Researcher: Which surface does the binder cover? The target is a bacterial WbuC cupin-fold metalloprotein: MQIIDQHLLDALSLAARKSPRLRKNHNLHVSYDDPCQRLLNAVEPGSYIRPHRHLEFAKPECFVLLRGRMTVLIFNDDGRIEQIVPLSVGAGCQGIDIPSGFWHSMVSLVPGSIFFETKPGPYHPLSDKDFAPWAPAEGSPEAGDYLKALESAVRPR

The starting minibinder is: NRRDFSDEELNAIIQELVPDLSPEEKAELALILQDALDMGAMSEEQVRELAKRYYIRVMAKKSQQ

The two are predicted to dock like this:
């Protein structure tokens, strides 16, 4: 039994800040073979989550923001942003349920941002994600400028 | 036996098993391995098998071009 409390969330955000990827998950399920996957994901500003979709196993994903500020982006097949979904706690939109096949990513806007995520298992390391060919690879020289463009697109004017 | 792997260990395995991948593909594989390790500890055999499966998948995509 795991209790989701402030100490868990603070420790996870600290681990995310120390991670080279600026994000860290915390699994509530025992193994990646679990048919009911539940996890916390701490994502710091500057973390680049490459746009991706889930096709092969028809996996929907449901995200609920627990703290901070994050924005979900939905892309068309050409890589243009189709939908911008700002998430906040206690007002507006707190979460999103994404059917399989939608190109999506998330941008963290506030230090300490954490979302709860659930999806069907098992996890499939090679086929769980289909990465968008129009988006730069994580860690590539282009990734930083691309993330800045996403951040600019989602900020209020 | 299942354990954690450092980034240096993962990169060494990638260079040993799949040296022909581009730098971008090697970086992508490293992230795939890190994601899988985040979802649960893996044996060295499981890590090596995943790298080989990635290589086969990438080469199949290239042959369709």
């Amino acid at each position: 039994m795991q209790i989701i409390d402030q100490h868990l969330l603070d420790a996870l955000s600290l681990a995310a800040r120390k991670s080279p990827r600026l994000r860290k998950n915390h699994n509530l399920h025992v193994s990646y073979d679990d048919p009911c996957q539940r996890l916390l994901n701490a994502v710091e500003p500057g973390s680049y989550i490459r746009p991706h979709r889930h096709l092969e196993f028809a996996k929907p994903e449901c995200f609920v923001l627990l703290r901070g500020r994050m924005t979900v982006l939905i892309f068309n097949d050409d890589g243009r942003i189709e939908q911008i979904v700002p998430l906040s706690v206690g007002a507006g939109c707190q979460g999103i349920d994404i059917p399989s096949g939608f190109w999506h990513s998330m941008v963290s806007l506030v230090p300490g941002s954490i979302f709860f995520e659930t999806k069907p298992g098992p996890y499939h390391p090679l086929s769980d994600k289909d990465f968008a060919p129009w988006a730069p690879a994580e860690g590539s020289p282009e990734a930083g400028d691309y993330l800045k463009a996403l951040e600019s697109a989602v900020r209020p004017r | 036996n299942r354990r954690d792997f450092s980034d240096e260990e993962l990169n060494a395995i990638i260079q040993e098993l799949v040296p022909d991948l581009s730098p971008e593909e090697k970086a992508e594989l490293a992230l795939i391995l890190q994601d899988a390790l985040d979802m649960g500890a893996m044996s060295e055999e499981q890590v090596r098998e995943l790298a080989k499966r990635y290589y086969i998948r990438v080469m199949a995509k290239k042959s369709q071009q």

Modeller: A patch of strands and loops mixing charged, aromatic and aliphatic side chains. All structures and binding outcomes here are computed, not measured. The starting design has no reliable placement on the target.

Researcher: What does E28H/I32V/R57Y do, in the binder's second and third helices?

Modeller: With no dependable contacts to start from, it is predicted to bind more weakly. The placement stays uncertain, so contacts offer no explanation.

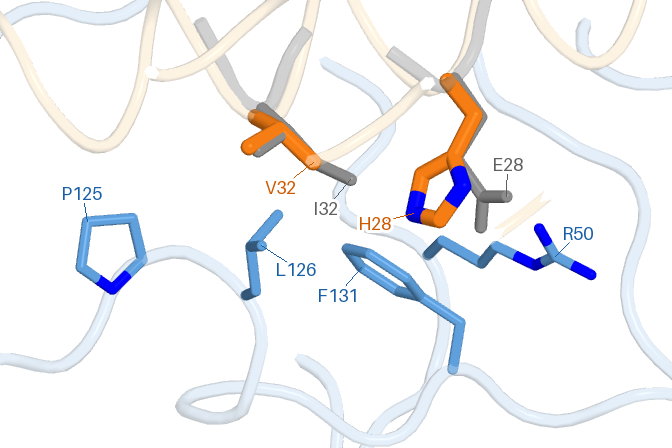
I32V and E28H near target R50, L126 and F131, with old side chains gray, new ones orange and target residues blue. Only one of the repeated predictions is pictured each time, with dashes for its possible hydrogen bonds; a bond that most other predictions lack is treated as absent in the text.

Researcher: And E28Q alone, removing a charge from the starting design?

Modeller: Predicted binding is about the same. Q28 grazes target R50 and F131, and we keep the original.

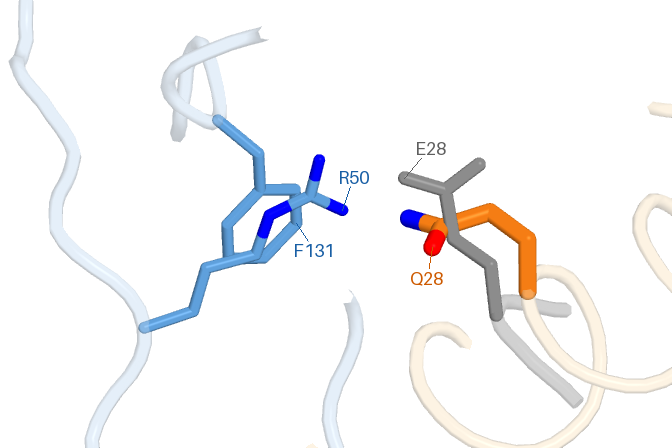
E28Q near target R50 and F131.

Researcher: What about R57M, again without known contacts?

Modeller: It makes little predicted difference, and M57 finds no lasting partner.

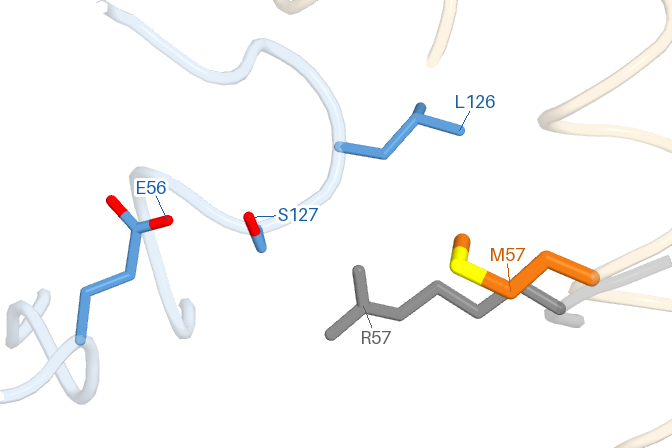
R57M near target E56, L126 and S127.

Researcher: D4E/E28Q/A41P adds two loop substitutions to E28Q. What happens?

Modeller: This is predicted to bind more tightly and becomes the working design. Q28 brushes target F131, P41 brushes target V30, and E4 has no steady contact. Proline may stiffen the loop after the second helix, but we only know that E28Q alone was not enough.

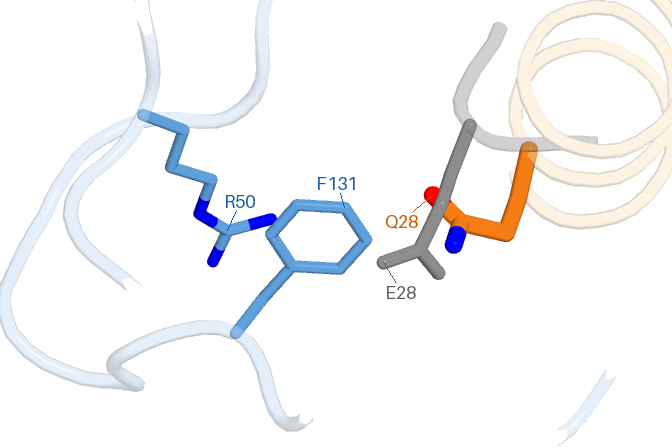
E28Q near target R50 and F131.

Researcher: Binder I32 now rests against target L126. How does I32E fare?

Modeller: It is predicted to bind more weakly. E32 still reaches that leucine, but a carboxylate probably suits a greasy neighbour poorly.

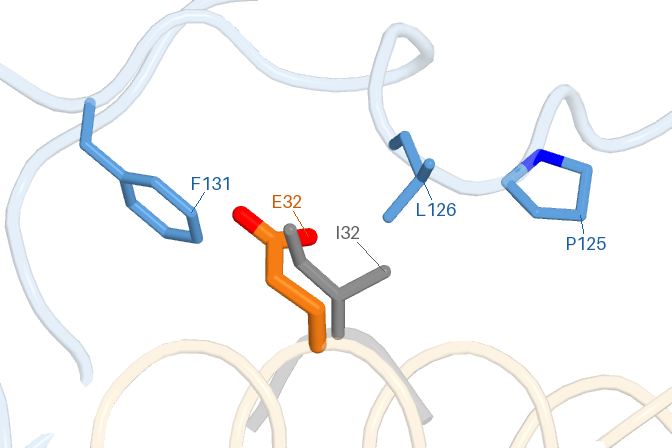
I32E near target P125, L126 and F131.

Researcher: Next is L31F/G40Y/P41T. Binder L31 lies against target E138, while G40 skims target N27 and Y32, and P41 skims V30.

Modeller: Predicted binding is much weaker, with no reliable placement. The rings may crowd the interface, or the loop may need its glycine and proline.

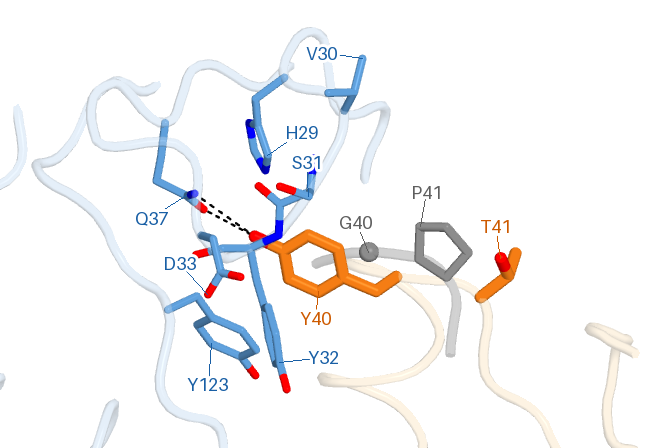
G40Y and P41T near target H29, V30 and Y32.

Researcher: What of Q34E/D35Y/D38F? Binder Q34 grazes target R21, both aspartates form salt bridges with it, and D38 has backbone hydrogen bonds with target N25 and N27.

Modeller: The model predicts far weaker binding and cannot place the binder confidently. Trading the arginine's acidic partners for aromatic rings is a plausible cause.

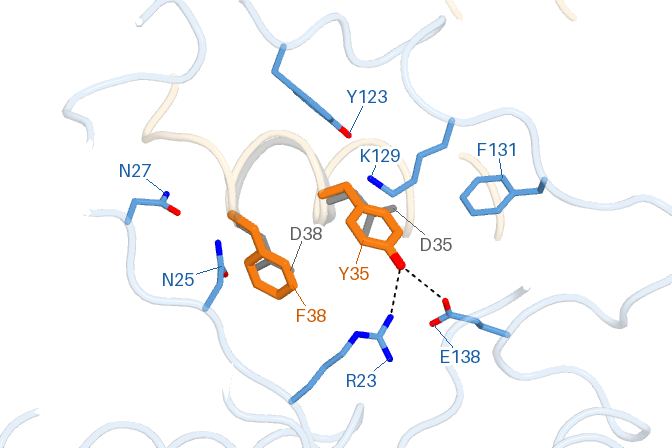
D38F and D35Y near target R23, N25, N27 and K129.

Researcher: In the third helix, binder L50 contacts target P125 and L126. What does L50V do?

Modeller: It is predicted to bind more tightly, so we carry it forward. V50 keeps both contacts. Binder D35 gains a salt bridge to target K129, A36 meets target Y123, and M39 meets target L39. The shorter side chain may let the neighbouring helix settle closer.

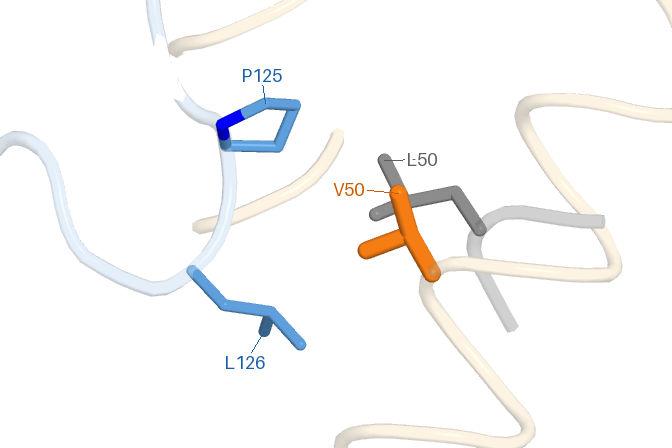
L50V near target P125 and L126.

Researcher: And L31A, trimming the leucine against target E138?

Modeller: Tighter binding is predicted, and it joins the working design. A31 still touches target E138. Binder Q28 now hydrogen-bonds to target R50, and both Q28 and I32 pack against target F131. Binder D38 loses its backbone bond to target N25, and M39 its contact with K119. Less bulk probably lets this end of the helix sit closer.

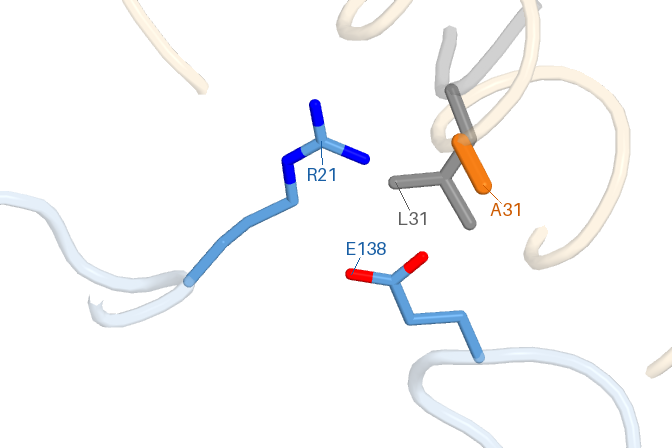
L31A near target R21 and E138.

Researcher: Consider A27M/R53A/R57Q. Binder A27 skims target E138 through S140, R53 grazes target L126, and R57 packs against that leucine and hydrogen-bonds to its backbone.

Modeller: Predicted binding hardly moves, so the working design stands. M27 lies against target G139 and S140, while A53 and Q57 only brush L126. Gains and losses may cancel.

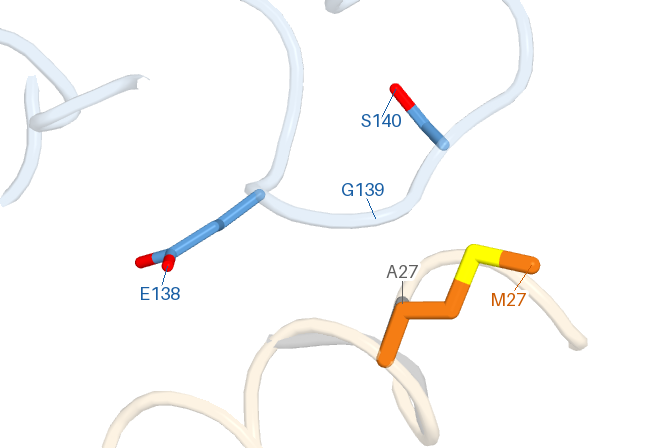
A27M near target E138, G139 and S140.

Researcher: How about A27K/Q34D/D38S? Besides A27's light contacts, Q34 hydrogen-bonds to target R21, and D38 pairs with that arginine and contacts target N25 and N27.

Modeller: It is predicted to bind much more weakly, and its position becomes uncertain. As with the earlier D38 substitution, losing the salt bridge is suspect, though never tested alone.

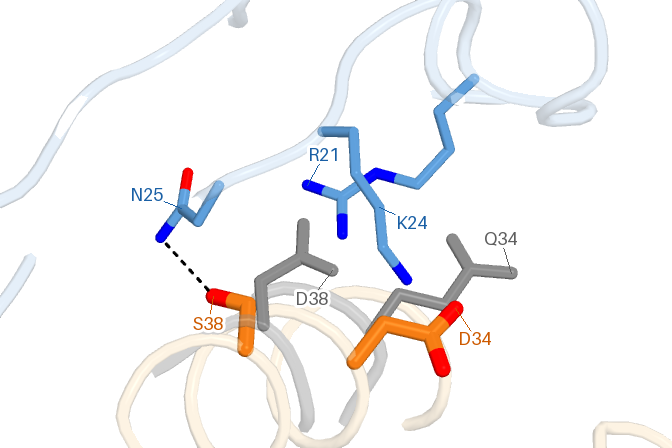
D38S and Q34D near target R21, K24 and N25.

Researcher: Take E24L/Q34T/A36V. Binder E24 touches target A137, and Q34 bonds to R21. A36 has backbone hydrogen bonds with target Y32 and Y123 and packs against Y123 and P125.

Modeller: Much weaker binding is expected. L24 shifts to target S140. T34 and V36 still pack but lose those hydrogen bonds, and binder Q28 and I32 let go of target F131, with Q28 also losing R50. Branched side chains may push the helix out of position.

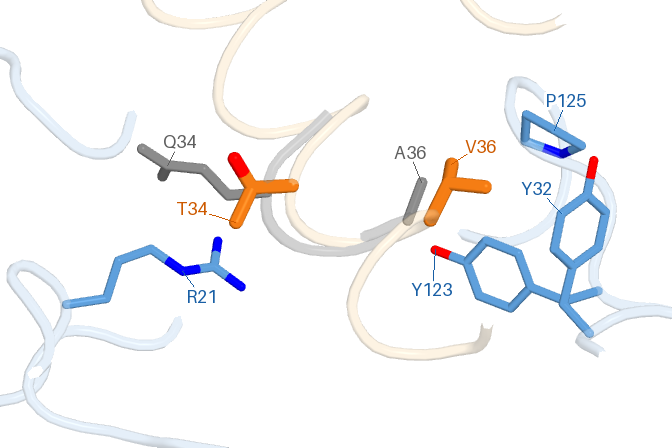
A36V and Q34T near target R21, Y32, Y123 and P125.

Researcher: What about E24D/G40N/V50P? Binder E24 meets target A137, G40 has a backbone hydrogen bond with target Y32, and V50 contacts P125 and L126.

Modeller: Predicted binding weakens sharply, leaving no trustworthy placement. Proline could disrupt the third helix, and asparagine could distort the loop.

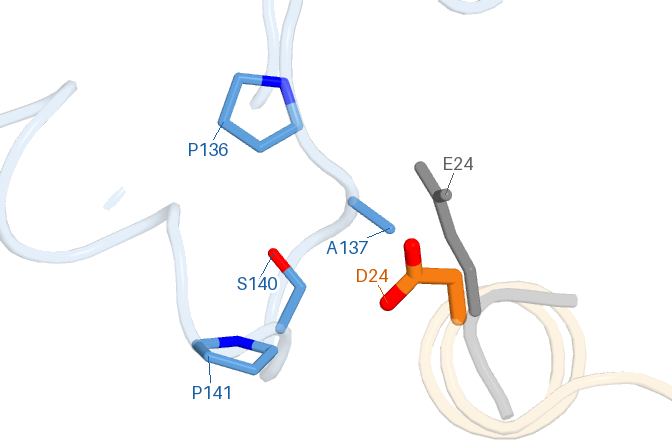
E24D near target P136, A137 and S140.

Researcher: Then Q34D/A36W/M39H? Binder Q34 holds target R21, and A36 sits by the two tyrosines. M39 nestles among target H29, Y32, L39 and Y123, with backbone bonds to N27 and H29.

Modeller: This is predicted to bind far more weakly, with no settled position. Tryptophan probably overfills the alanine's space, and histidine may fit methionine's pocket poorly.

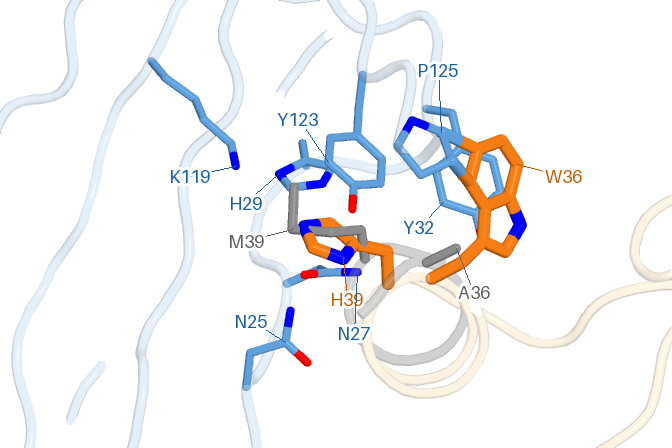
M39H and A36W near target H29, Y32, Y123 and P125.

Researcher: And E24I/A31D/V50W, where the old residues touch target A137, E138 and the P125–L126 pair, respectively?

Modeller: The prediction is much weaker binding, despite some new polar contacts elsewhere. I24 loses steady contact, and W50 returns bulk where trimming helped. D31 hydrogen-bonds to the backbone of target E138 but sits near its negative charge, so repulsion may contribute.

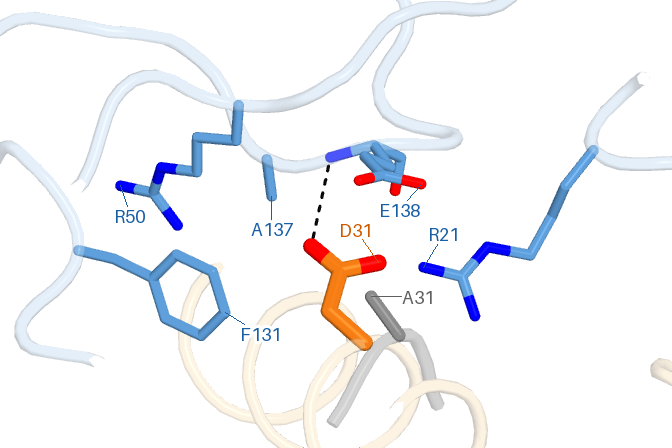
A31D near target R21, A137 and E138.

Researcher: Binder R53 only skims target L126. Does R53K matter?

Modeller: Predicted binding is essentially unchanged. K53 packs more fully against the leucine, to no evident benefit, so arginine stays.

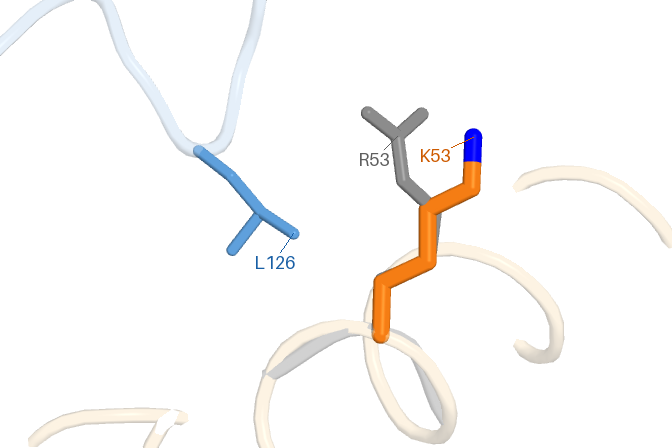
R53K near target L126.

Researcher: What does L37Q/E45A/Q46R do? Binder L37 brushes target Y32, and the other two, in the third helix, have no steady partners.

Modeller: It is predicted to bind more tightly and becomes the working design. Binder Q37 and R46 only graze target Y32, and A45 stays clear. Farther away, binder E4 gains a salt bridge to target K24, and D7 meets target P20. The effect may be indirect, as the substituted residues' contacts explain little.

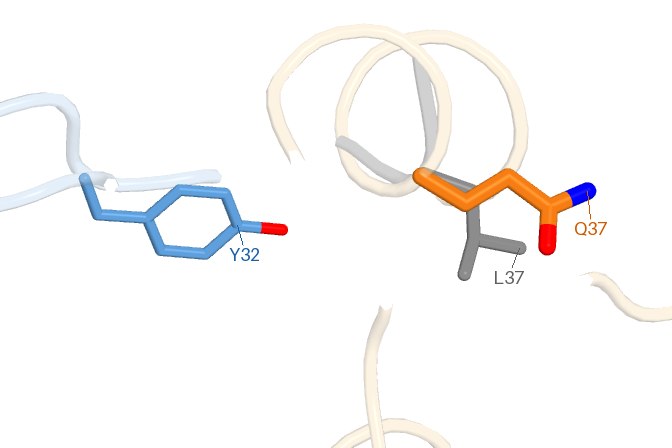
L37Q near target Y32.

Researcher: Which design is best overall?

Modeller: That one, carrying D4E/E28Q/L31A/L37Q/A41P/E45A/Q46R/L50V. It has a confidently modelled interface and is predicted to bind far more tightly than the start: NRREFSDEELNAIIQELVPDLSPEEKAQLAAILQDAQDMGPMSEARVREVAKRYYIRVMAKKSQQ

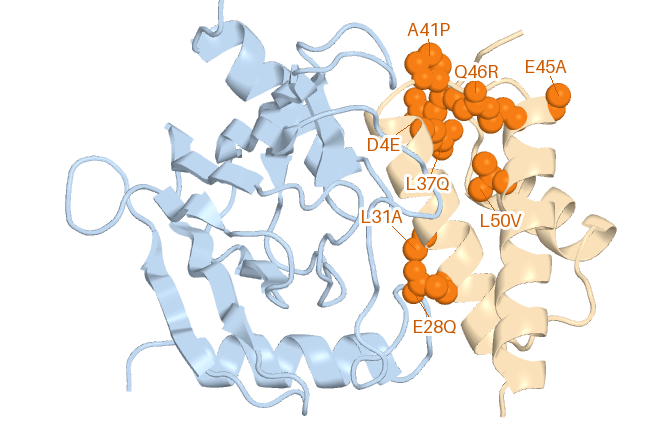
The final complex, with the target pale blue, the binder pale orange and substituted side chains as orange spheres.

Researcher: So what does this target want from a binder?

Modeller: The predictions favor an interface carried mainly by the second helix. Acidic binder residues D35 and D38 pair with target R21, and D35 also reaches target R23 and K129. Binder M39 fills the pocket by target H29, Y32 and Y123, while small A36 and G40 accompany backbone hydrogen bonds to the tyrosines. Binder Q28 offers a polar group to target R50.

Around target P125, L126 and F131, they favor modest hydrophobic side chains such as binder I32 and V50. The clearest evidence comes from single substitutions: alanine beats leucine at binder position 31, valine beats leucine at 50, and glutamate at 32 is unfavorable. Position 53 tolerates lysine.

On less certain evidence from combined substitutions, avoid removing the acids at binder positions 35 and 38, replacing Q34 or M39, enlarging A36 or G40, putting proline or tryptophan at 50, or placing a negative charge at 31, beside target E138.